User: A lysine on a helix of my target, a PemK/MazF family toxin of a type II toxin-antitoxin system from Phascolarctobacterium, sits among the side chains of a nanobody.

Target: MVIKKWQIYTLNLNPVIGSEQSGTRPAIVVSSNSVNHLHQVTILPITSVKTVNPTIYPNEVYLPKEASHLSKDSIVLAHQIRTIDKRRLMTFVGTLTDEKLTAQITEAIAYQLGE

Starting nanobody: QVQLVESGGGLVQAGGSLRLSCAASGFTFSNNLMWWYRQAPGKEREWVAAISRSGSRTWYADSVKGRFTISRDNAKNTVYLQMNSLKPEDTAVYYCNVLYRPGYGIPTDYWGQGTQVTVSA

Computed backbone of the complex, before any changes:
Amino acid sequence: MVIKKWQIYTLNLNPVIGSEQSGTRPAIVVSSNSVNHLHQVTILPITSVKTVNPTIYPNEVYLPKEASHLSKDSIVLAHQIRTIDKRRLMTFVGTLTDEKLTAQITEAIAYQLGE
Amino acid sequence: QVQLVESGGGLVQAGGSLRLSCAASGFTFSNNLMWWYRQAPGKEREWVAAISRSGSRTWYADSVKGRFTISRDNAKNTVYLQMNSLKPEDTAVYYCNVLYRPGYGIPTDYWGQGTQVTVSA
């Protein structure tokens, strides 16, 4: 199975400590395809929107269900960036192709990392 | 109120150049990514280019890579699109766009009225 940047998978994030994002949930691959052939990939977890008017910080991206392959409006969490072994990846959900969203995700990562 | 005003369109021969400008007001320009889109007659609006808040990152559609350059001047609240090596396929109305959210709510798209670019063979 070839894993590529902007692909969304379900995965199990456990075990974790403290306020780290946990559980089985979707995540988006943000590592470069030049390194995605290796054993590890870097991902951002995705969480569902829980309120009508969510607060979305600069290190997060609103991901409407109409623009994604997910069943719910969601938020991409750049502050939960994590490099994981590919064996954590479970079900392929889809690929994010909307350039407006990928630019926002790139900027959210840059915000998180101070770049 | 958010306003985006495009200018610099016109008629040009294939191989020629144009520089588009978009003057922005009504929001904190330097805190927002900016986009260019275009719409040819009978087609859907398509993405052309994007630029990060600082201008340090730029993104381009494959059809314009190497020919178009997006830039911004945060002191002047203006985003630019330098279009070189123009082709008849580039003929379209060009729109400036911001995805803006007062506070930290769900963002909303704002569009300018557009500027016509016509490239003759």
């Amino acid at each position: 199975m070839v894993i590529k940047k902007w692909q969304i998978y379900t995965l199990n994030l456990n075990p974790v400590i403290g306020s780290e994002q946990s559980g089985t949930r979707p995540a988006i691959v943000v590592s470069s395809n030049s390194v995605n052939h290796l054993h590890q990939v870097t991902i951002l977890p995705i969480t569902s929107v829980k309120t009508v008017n969510p607060t979305i910080y600069p290190n997060e991206v609103y991901l409407p269900k109409e623009a994604s392959h997910l069943s719910k409006d969601s938020i991409v969490l750049a502050h939960q960036i994590r490099t994981i072994d590919k064996r954590r990846l479970m079900t392929f959900v889809g690929t994010l192709t909307d350039e407006k969203l990928t630019a926002q995700i790139t900027e959210a990562i840059a915000y998180q990392l101070g770049e | 109120q958010v306003q985006l005003v495009e200018s610099g369109g016109g008629l040009v021969q294939a191989g020629g150049s144009l520089r588009l400008s978009c003057a922005a007001s009504g929001f904190t320009f330097s805190n927002n990514l900016m986009w260019w889109y275009r719409q040819a007659p009978g087609k859907e609006r398509e993405w052309v280019a994007a630029i990060s808040r600082s201008g340090s990152r730029t993104w381009y559609a494959d059809s314009v890579k190497g020919r178009f350059t997006i830039s911004r001047d945060n002191a002047k609240n203006t985003v630019y699109l330098q279009m070189n090596s123009l082709k008849p396929e580039d003929t379209a109305v060009y729109y400036c766009n911001v995805l803006y959210r007062p506070g930290y709510g769900i963002p909303t798209d704002y569009w300018g009225q557009g500027t016509q670019v016509t490239v003759s063979a």

How do the two meet?

Expert: That lysine is Lys100, numbering each chain sequentially rather than by an antibody scheme. The binder surrounds it with Trp35, Asn97, Leu99 and Asp109. Binder Arg53 and Arg57 pair with target Glu107, while CDR3 reaches the target loop from Pro54 to Pro58. All structures and outcomes here are computed rather than measured, with each effect judged by comparing predicted interfaces.

User: What do W35D, R53S and L99I do together?

Expert: The predicted effect is strongly negative. In the starting design, our incumbent, binder Trp35 and Leu99 lie against target Lys100, and binder Arg53 forms a salt bridge with target Glu107. The mutant cannot be placed reliably, so lost packing and charge pairing are only a plausible explanation.

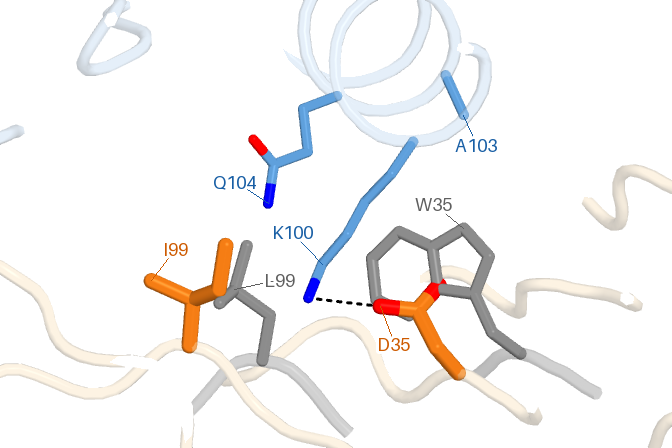
W35D and L99I near target Lys100, Ala103 and Gln104, with old side chains gray, new ones orange and target residues blue. Here and below, any dashes link polar atoms that lie close in one sampled model; the discussion ignores those that don't recur across predictions.

User: And P107A, in CDR3?

Expert: This design is a poorer predicted binder. Binder Pro107 only grazes target Tyr62, and alanine makes no lasting contact. Proline's rigidity may help shape the loop.

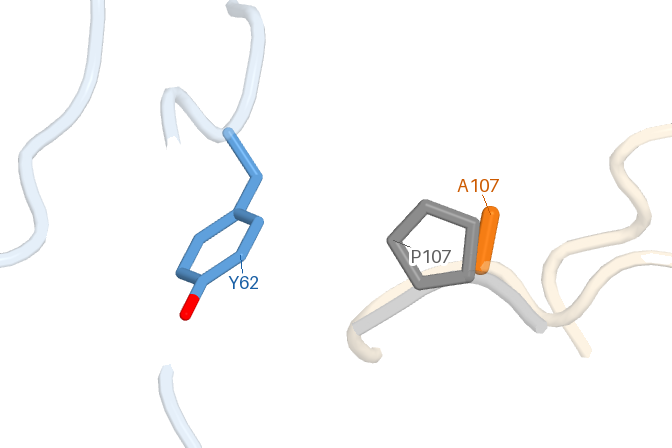
P107A beside target Tyr62.

User: How about L33K, W59F and L99M?

Expert: They give a far poorer predicted binder. In the incumbent, binder Leu33 rests on target Gln104 and Glu107, Trp59 on target Ala103 and Thr106, and Leu99 on target Lys100. The mutations may disrupt this nonpolar cover for the helix, but there is no dependable complex to inspect.

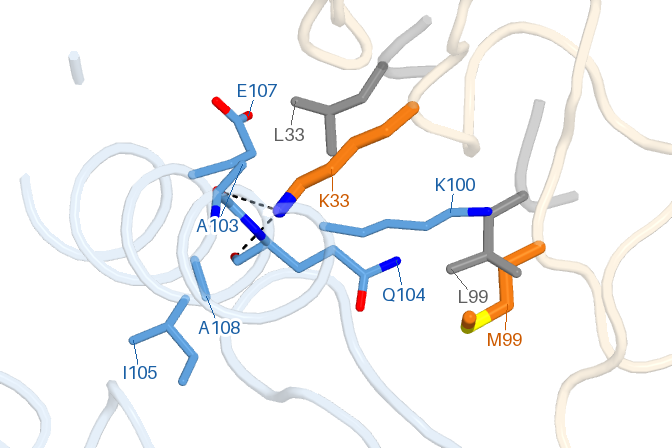
L33K and L99M near target Lys100, Gln104 and Glu107.

User: What does I106L do?

Expert: Its predicted effect is negative. Leucine touches target Pro54 and Tyr62 just as isoleucine does, but binder Tyr104 loses its backbone hydrogen bond to target Ile56, and binder Arg57 its salt bridge to target Glu115. The different branching may shift CDR3, at a cost that new contacts from binder Arg101 and Pro107 do not repay.

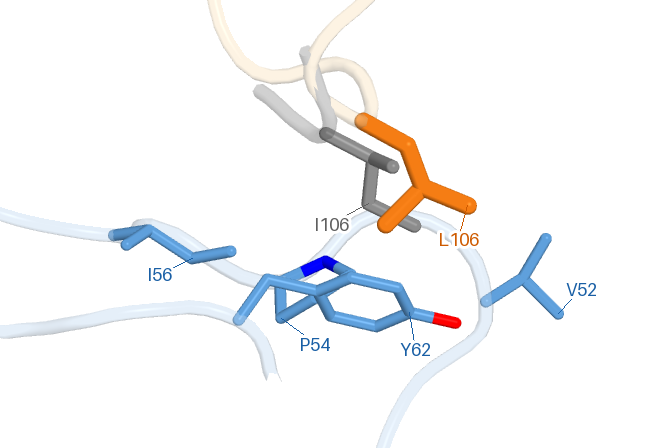
I106L with target Pro54, Ile56 and Tyr62.

User: What about L99W?

Expert: It makes a poorer predicted binder. Tryptophan keeps leucine's contact with target Lys100 and also reaches target Tyr62, Leu101 and Gln104. However, binder Tyr104 loses its bond to target Ile56 and its contact with Pro58, suggesting that the bulky ring displaces another part of CDR3.

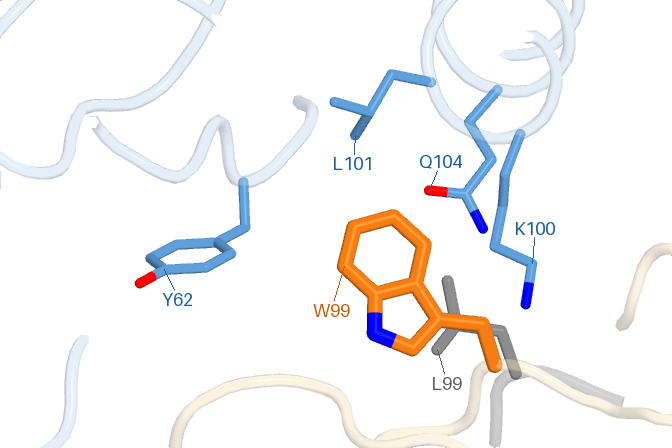
L99W among target Tyr62, Lys100, Leu101 and Gln104.

User: How do S52G, G105T and D109E fare?

Expert: The predicted effect is positive, and this design becomes the incumbent. Binder positions 52 and 105 still only brush the target, at Glu107 and Pro54 respectively. Binder Glu109 keeps aspartate's salt bridge to target Lys100, and binder Pro107 settles against target Tyr62, though contacts with target Gln104 and Glu115 are lost. The longer acid may reach the lysine more comfortably, but no mutation can be credited individually.

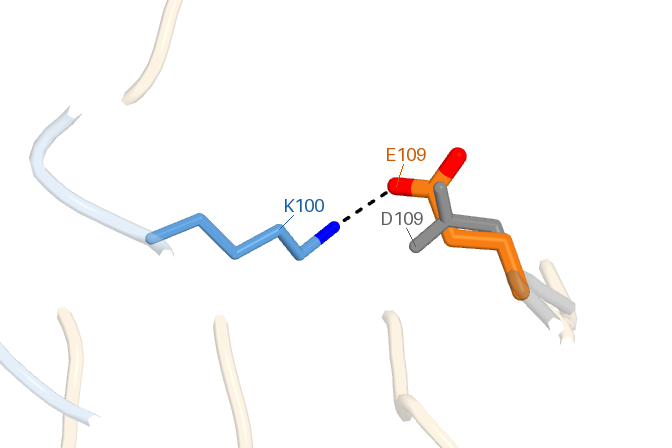
D109E beside target Lys100.

User: And R101G, in CDR3?

Expert: This is a better predicted binder, so R101G joins the previous mutations in the incumbent. Binder Arg101 leans on target Ile56 and hydrogen-bonds to its backbone, whereas glycine has no persistent contact. The contacts do not explain the gain; glycine might let the loop relax.

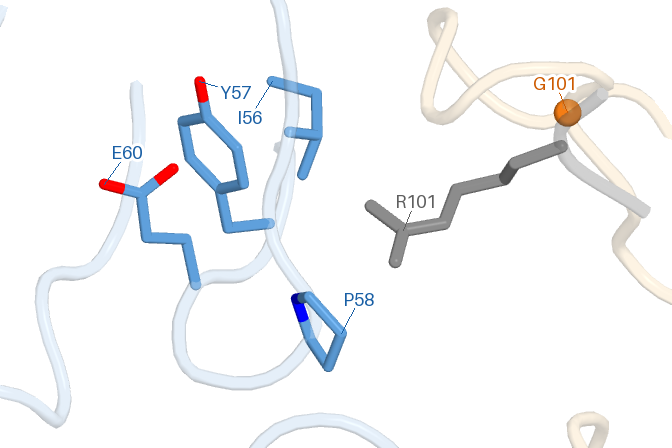
R101G near target Ile56, Tyr57, Pro58 and Glu60.

User: What happens with G52M, R57T and Y104L?

Expert: The predicted effect is large and negative. In CDR2, Met52 gains contact with target Glu107, but Thr57 gives up arginine's salt bridge to it. Binder Leu104 keeps the backbone bond to target Ile56 while trading target Pro58 for Thr55. Losing either the charge or the ring could be responsible.

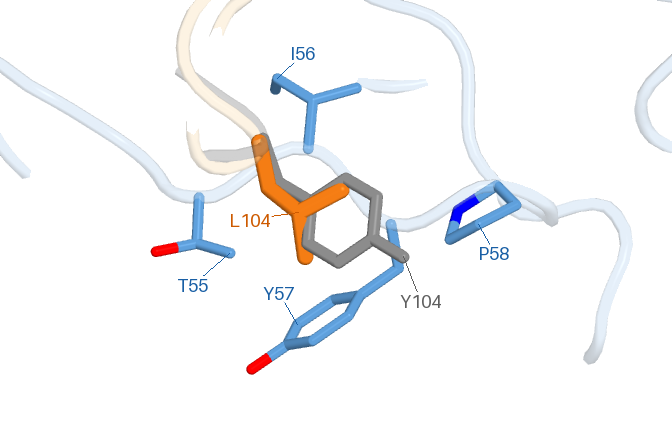
Y104L with target Thr55, Ile56, Tyr57 and Pro58.

User: And L99W, Y104L and I106N?

Expert: The result is a much poorer predicted binder, with no trustworthy placement. The original CDR3 side chains cover target Lys100, Tyr57, Pro58, Pro54 and Tyr62. Polar asparagine probably suits the last two less than isoleucine does, though its share is unknown.

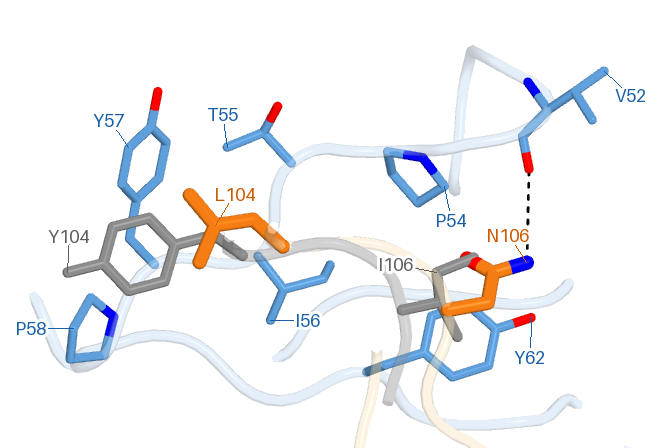
Y104L and I106N near target Pro54, Tyr57, Pro58 and Tyr62.

User: What about R57F, L99M and Y104I?

Expert: Their predicted effect is strongly negative. Binder Phe57 touches target Ala110 instead of pairing with Glu107, while binder Met99 still lies along target Lys100. Binder Ile104 contacts target Thr55 and Tyr57 but misses Pro58. Again a salt bridge and an aromatic ring disappear together.

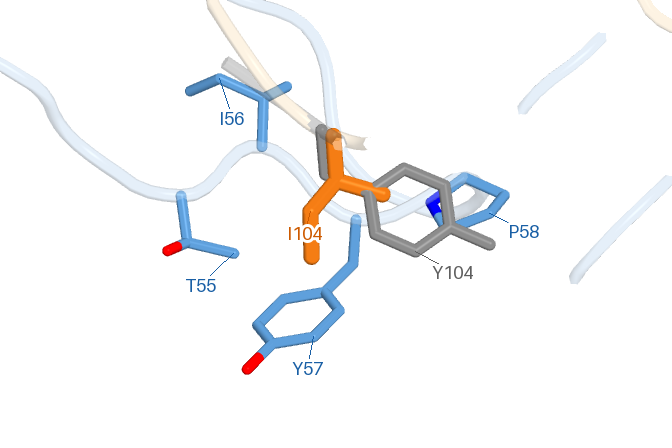
Y104I beside the target loop from Thr55 to Pro58.

User: How do L99R, Y104P and E109D compare?

Expert: They make a far poorer predicted binder. Binder Arg99 hydrogen-bonds to target Gln104 but brings positive charge close to target Lys100, which loses the hydrogen bond it has with binder Tyr37 in the incumbent. Binder Asp109 retains the salt bridge, while Pro104 leaves target Tyr57 and Pro58 for Thr55. Repulsion and lost packing may both contribute.

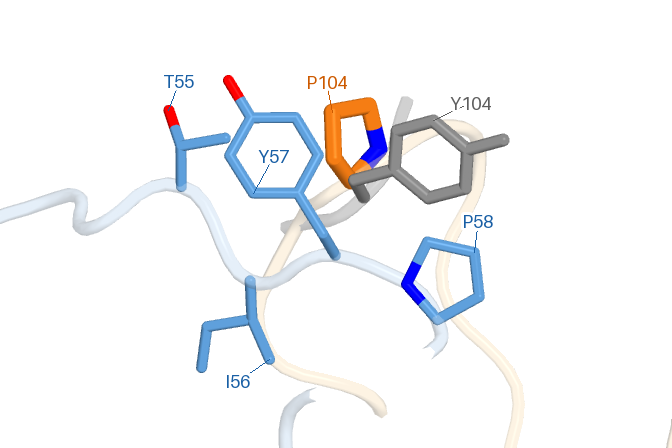
Y104P near target Thr55, Ile56, Tyr57 and Pro58.

User: And W35H, L99Y and P107I?

Expert: The predicted effect is sharply negative. These replace the binder's tryptophan and leucine beside target Lys100 and its proline near target Tyr62. No reliable complex emerges, so a spoiled fit around the lysine is only an inference.

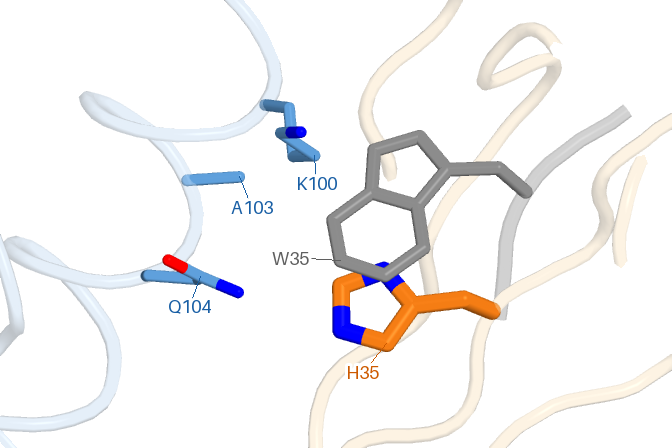
W35H with target Lys100, Ala103 and Gln104.

User: What do N97Q, L99R and Y104F do?

Expert: This design is a much poorer predicted binder. Binder Phe104 preserves tyrosine's contacts, which hints that the trouble lies elsewhere. Target Lys100 loses its hydrogen bonds with binder Asn97 and Tyr37, and gains a like-charged neighbor in binder Arg99.

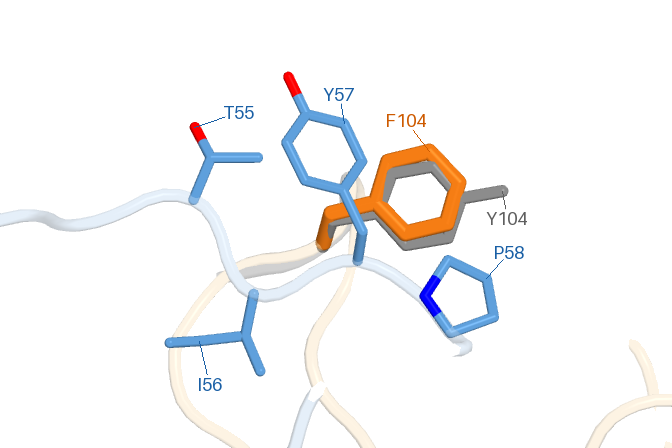
Y104F alongside target Thr55, Ile56, Tyr57 and Pro58.

User: How about W35P, G52M and E109D?

Expert: Together they have a large negative predicted effect. Binder Pro35 hardly reaches target Lys100, and binder Leu99 loses contact with it, although Asp109 keeps the salt bridge. Binder Met52 spreads over target Thr106, Glu107 and Ala110, while binder Arg57 loses its pairing with Glu107. Methionine may crowd out the arginine, and proline may distort the binder's strand.

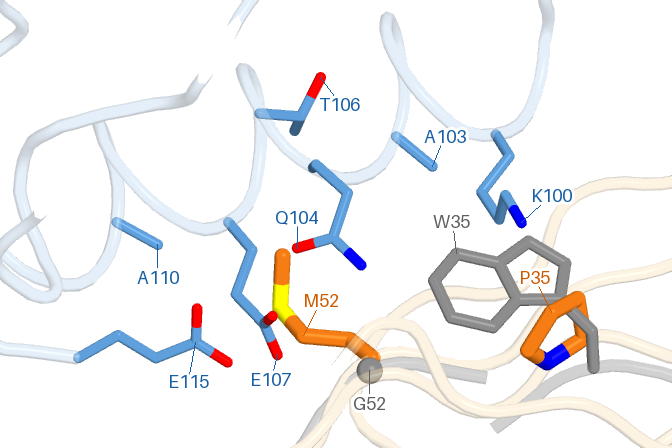
G52M and W35P near target Lys100, Thr106, Glu107 and Ala110.

User: And Y104V?

Expert: It gives a far poorer predicted binder. Valine keeps the backbone bond to target Ile56 but touches target Thr55 in place of Tyr57 and Pro58. Because this mutation stands alone, it shows that the side chain matters to the prediction, probably because a short branched group cannot span the rings that tyrosine covers.

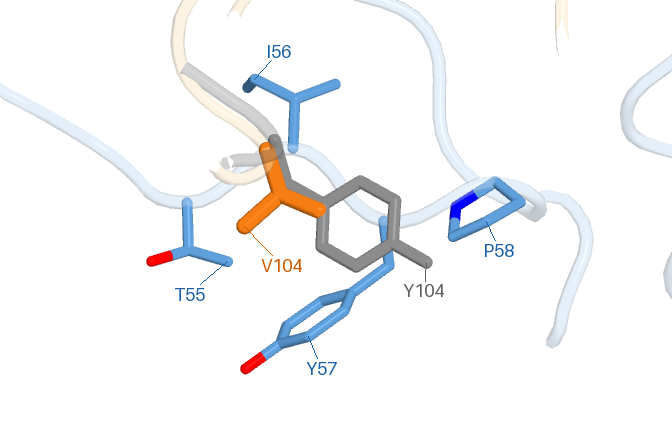
Y104V with target Thr55, Ile56, Tyr57 and Pro58.

User: What about L33Q, G52H and L99Y?

Expert: The predicted effect is heavily negative, and the binder's placement is uncertain. In the incumbent, binder Leu33 lies against target Ala103 and Glu107, Gly52 skims that glutamate, and Leu99 flanks target Lys100. Larger or more polar groups may fit this helix face badly.

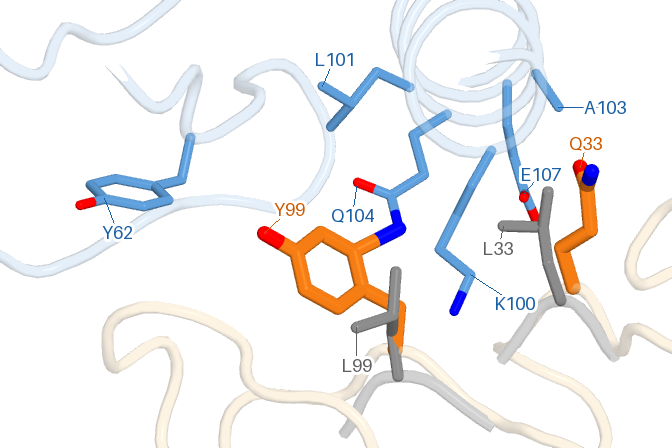
L99Y and L33Q near target Tyr62, Lys100, Ala103 and Glu107.

User: Which design is best overall?

Expert: The incumbent carrying S52G, R101G, G105T and D109E. It is a far better predicted binder than the start, with a confidently modelled interface.

Final nanobody: QVQLVESGGGLVQAGGSLRLSCAASGFTFSNNLMWWYRQAPGKEREWVAAIGRSGSRTWYADSVKGRFTISRDNAKNTVYLQMNSLKPEDTAVYYCNVLYGPGYTIPTEYWGQGTQVTVSA

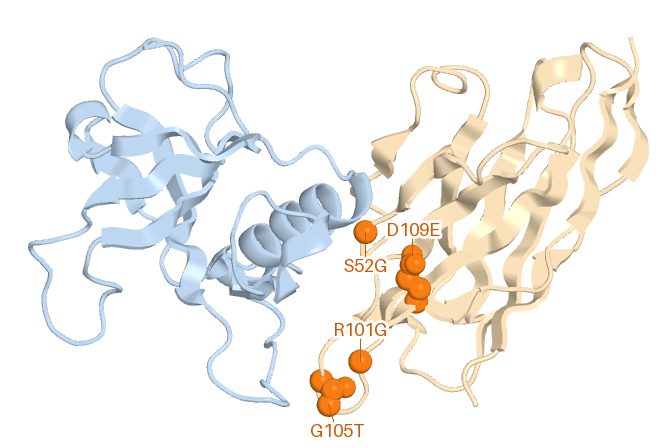
The whole final complex, with the target pale blue, the binder pale orange and side chains that differ from the start as orange spheres.

User: What does this target want from a binder?

Expert: Around target Lys100, the predictions favor nonpolar packing from binder Trp35 and Leu99, hydrogen bonds from Tyr37 and Asn97, and an acid at 109, glutamate in the best design. Target Glu107 is met by binder Arg53 and Arg57, while binder Leu33, Trp47 and Trp59 cover the neighboring helix surface.

At the target loop, they favor an aromatic residue at binder position 104, lying over target Tyr57 and Pro58 with its backbone bonded to Ile56. They also favor binder Ile106 against target Pro54 and Tyr62, with glycine at binder position 101 and proline at 107, perhaps for loop shape.

Single mutations argue against tryptophan at binder position 99, valine at 104, leucine at 106 and alanine at 107. Combined mutations suggest, less certainly, avoiding positive charge beside target Lys100, bulk at binder position 52, and removal of the CDR2 arginines or Trp35. Overall, the predictions favor preserving these polar pairings and the aromatic fit over simply adding contacts.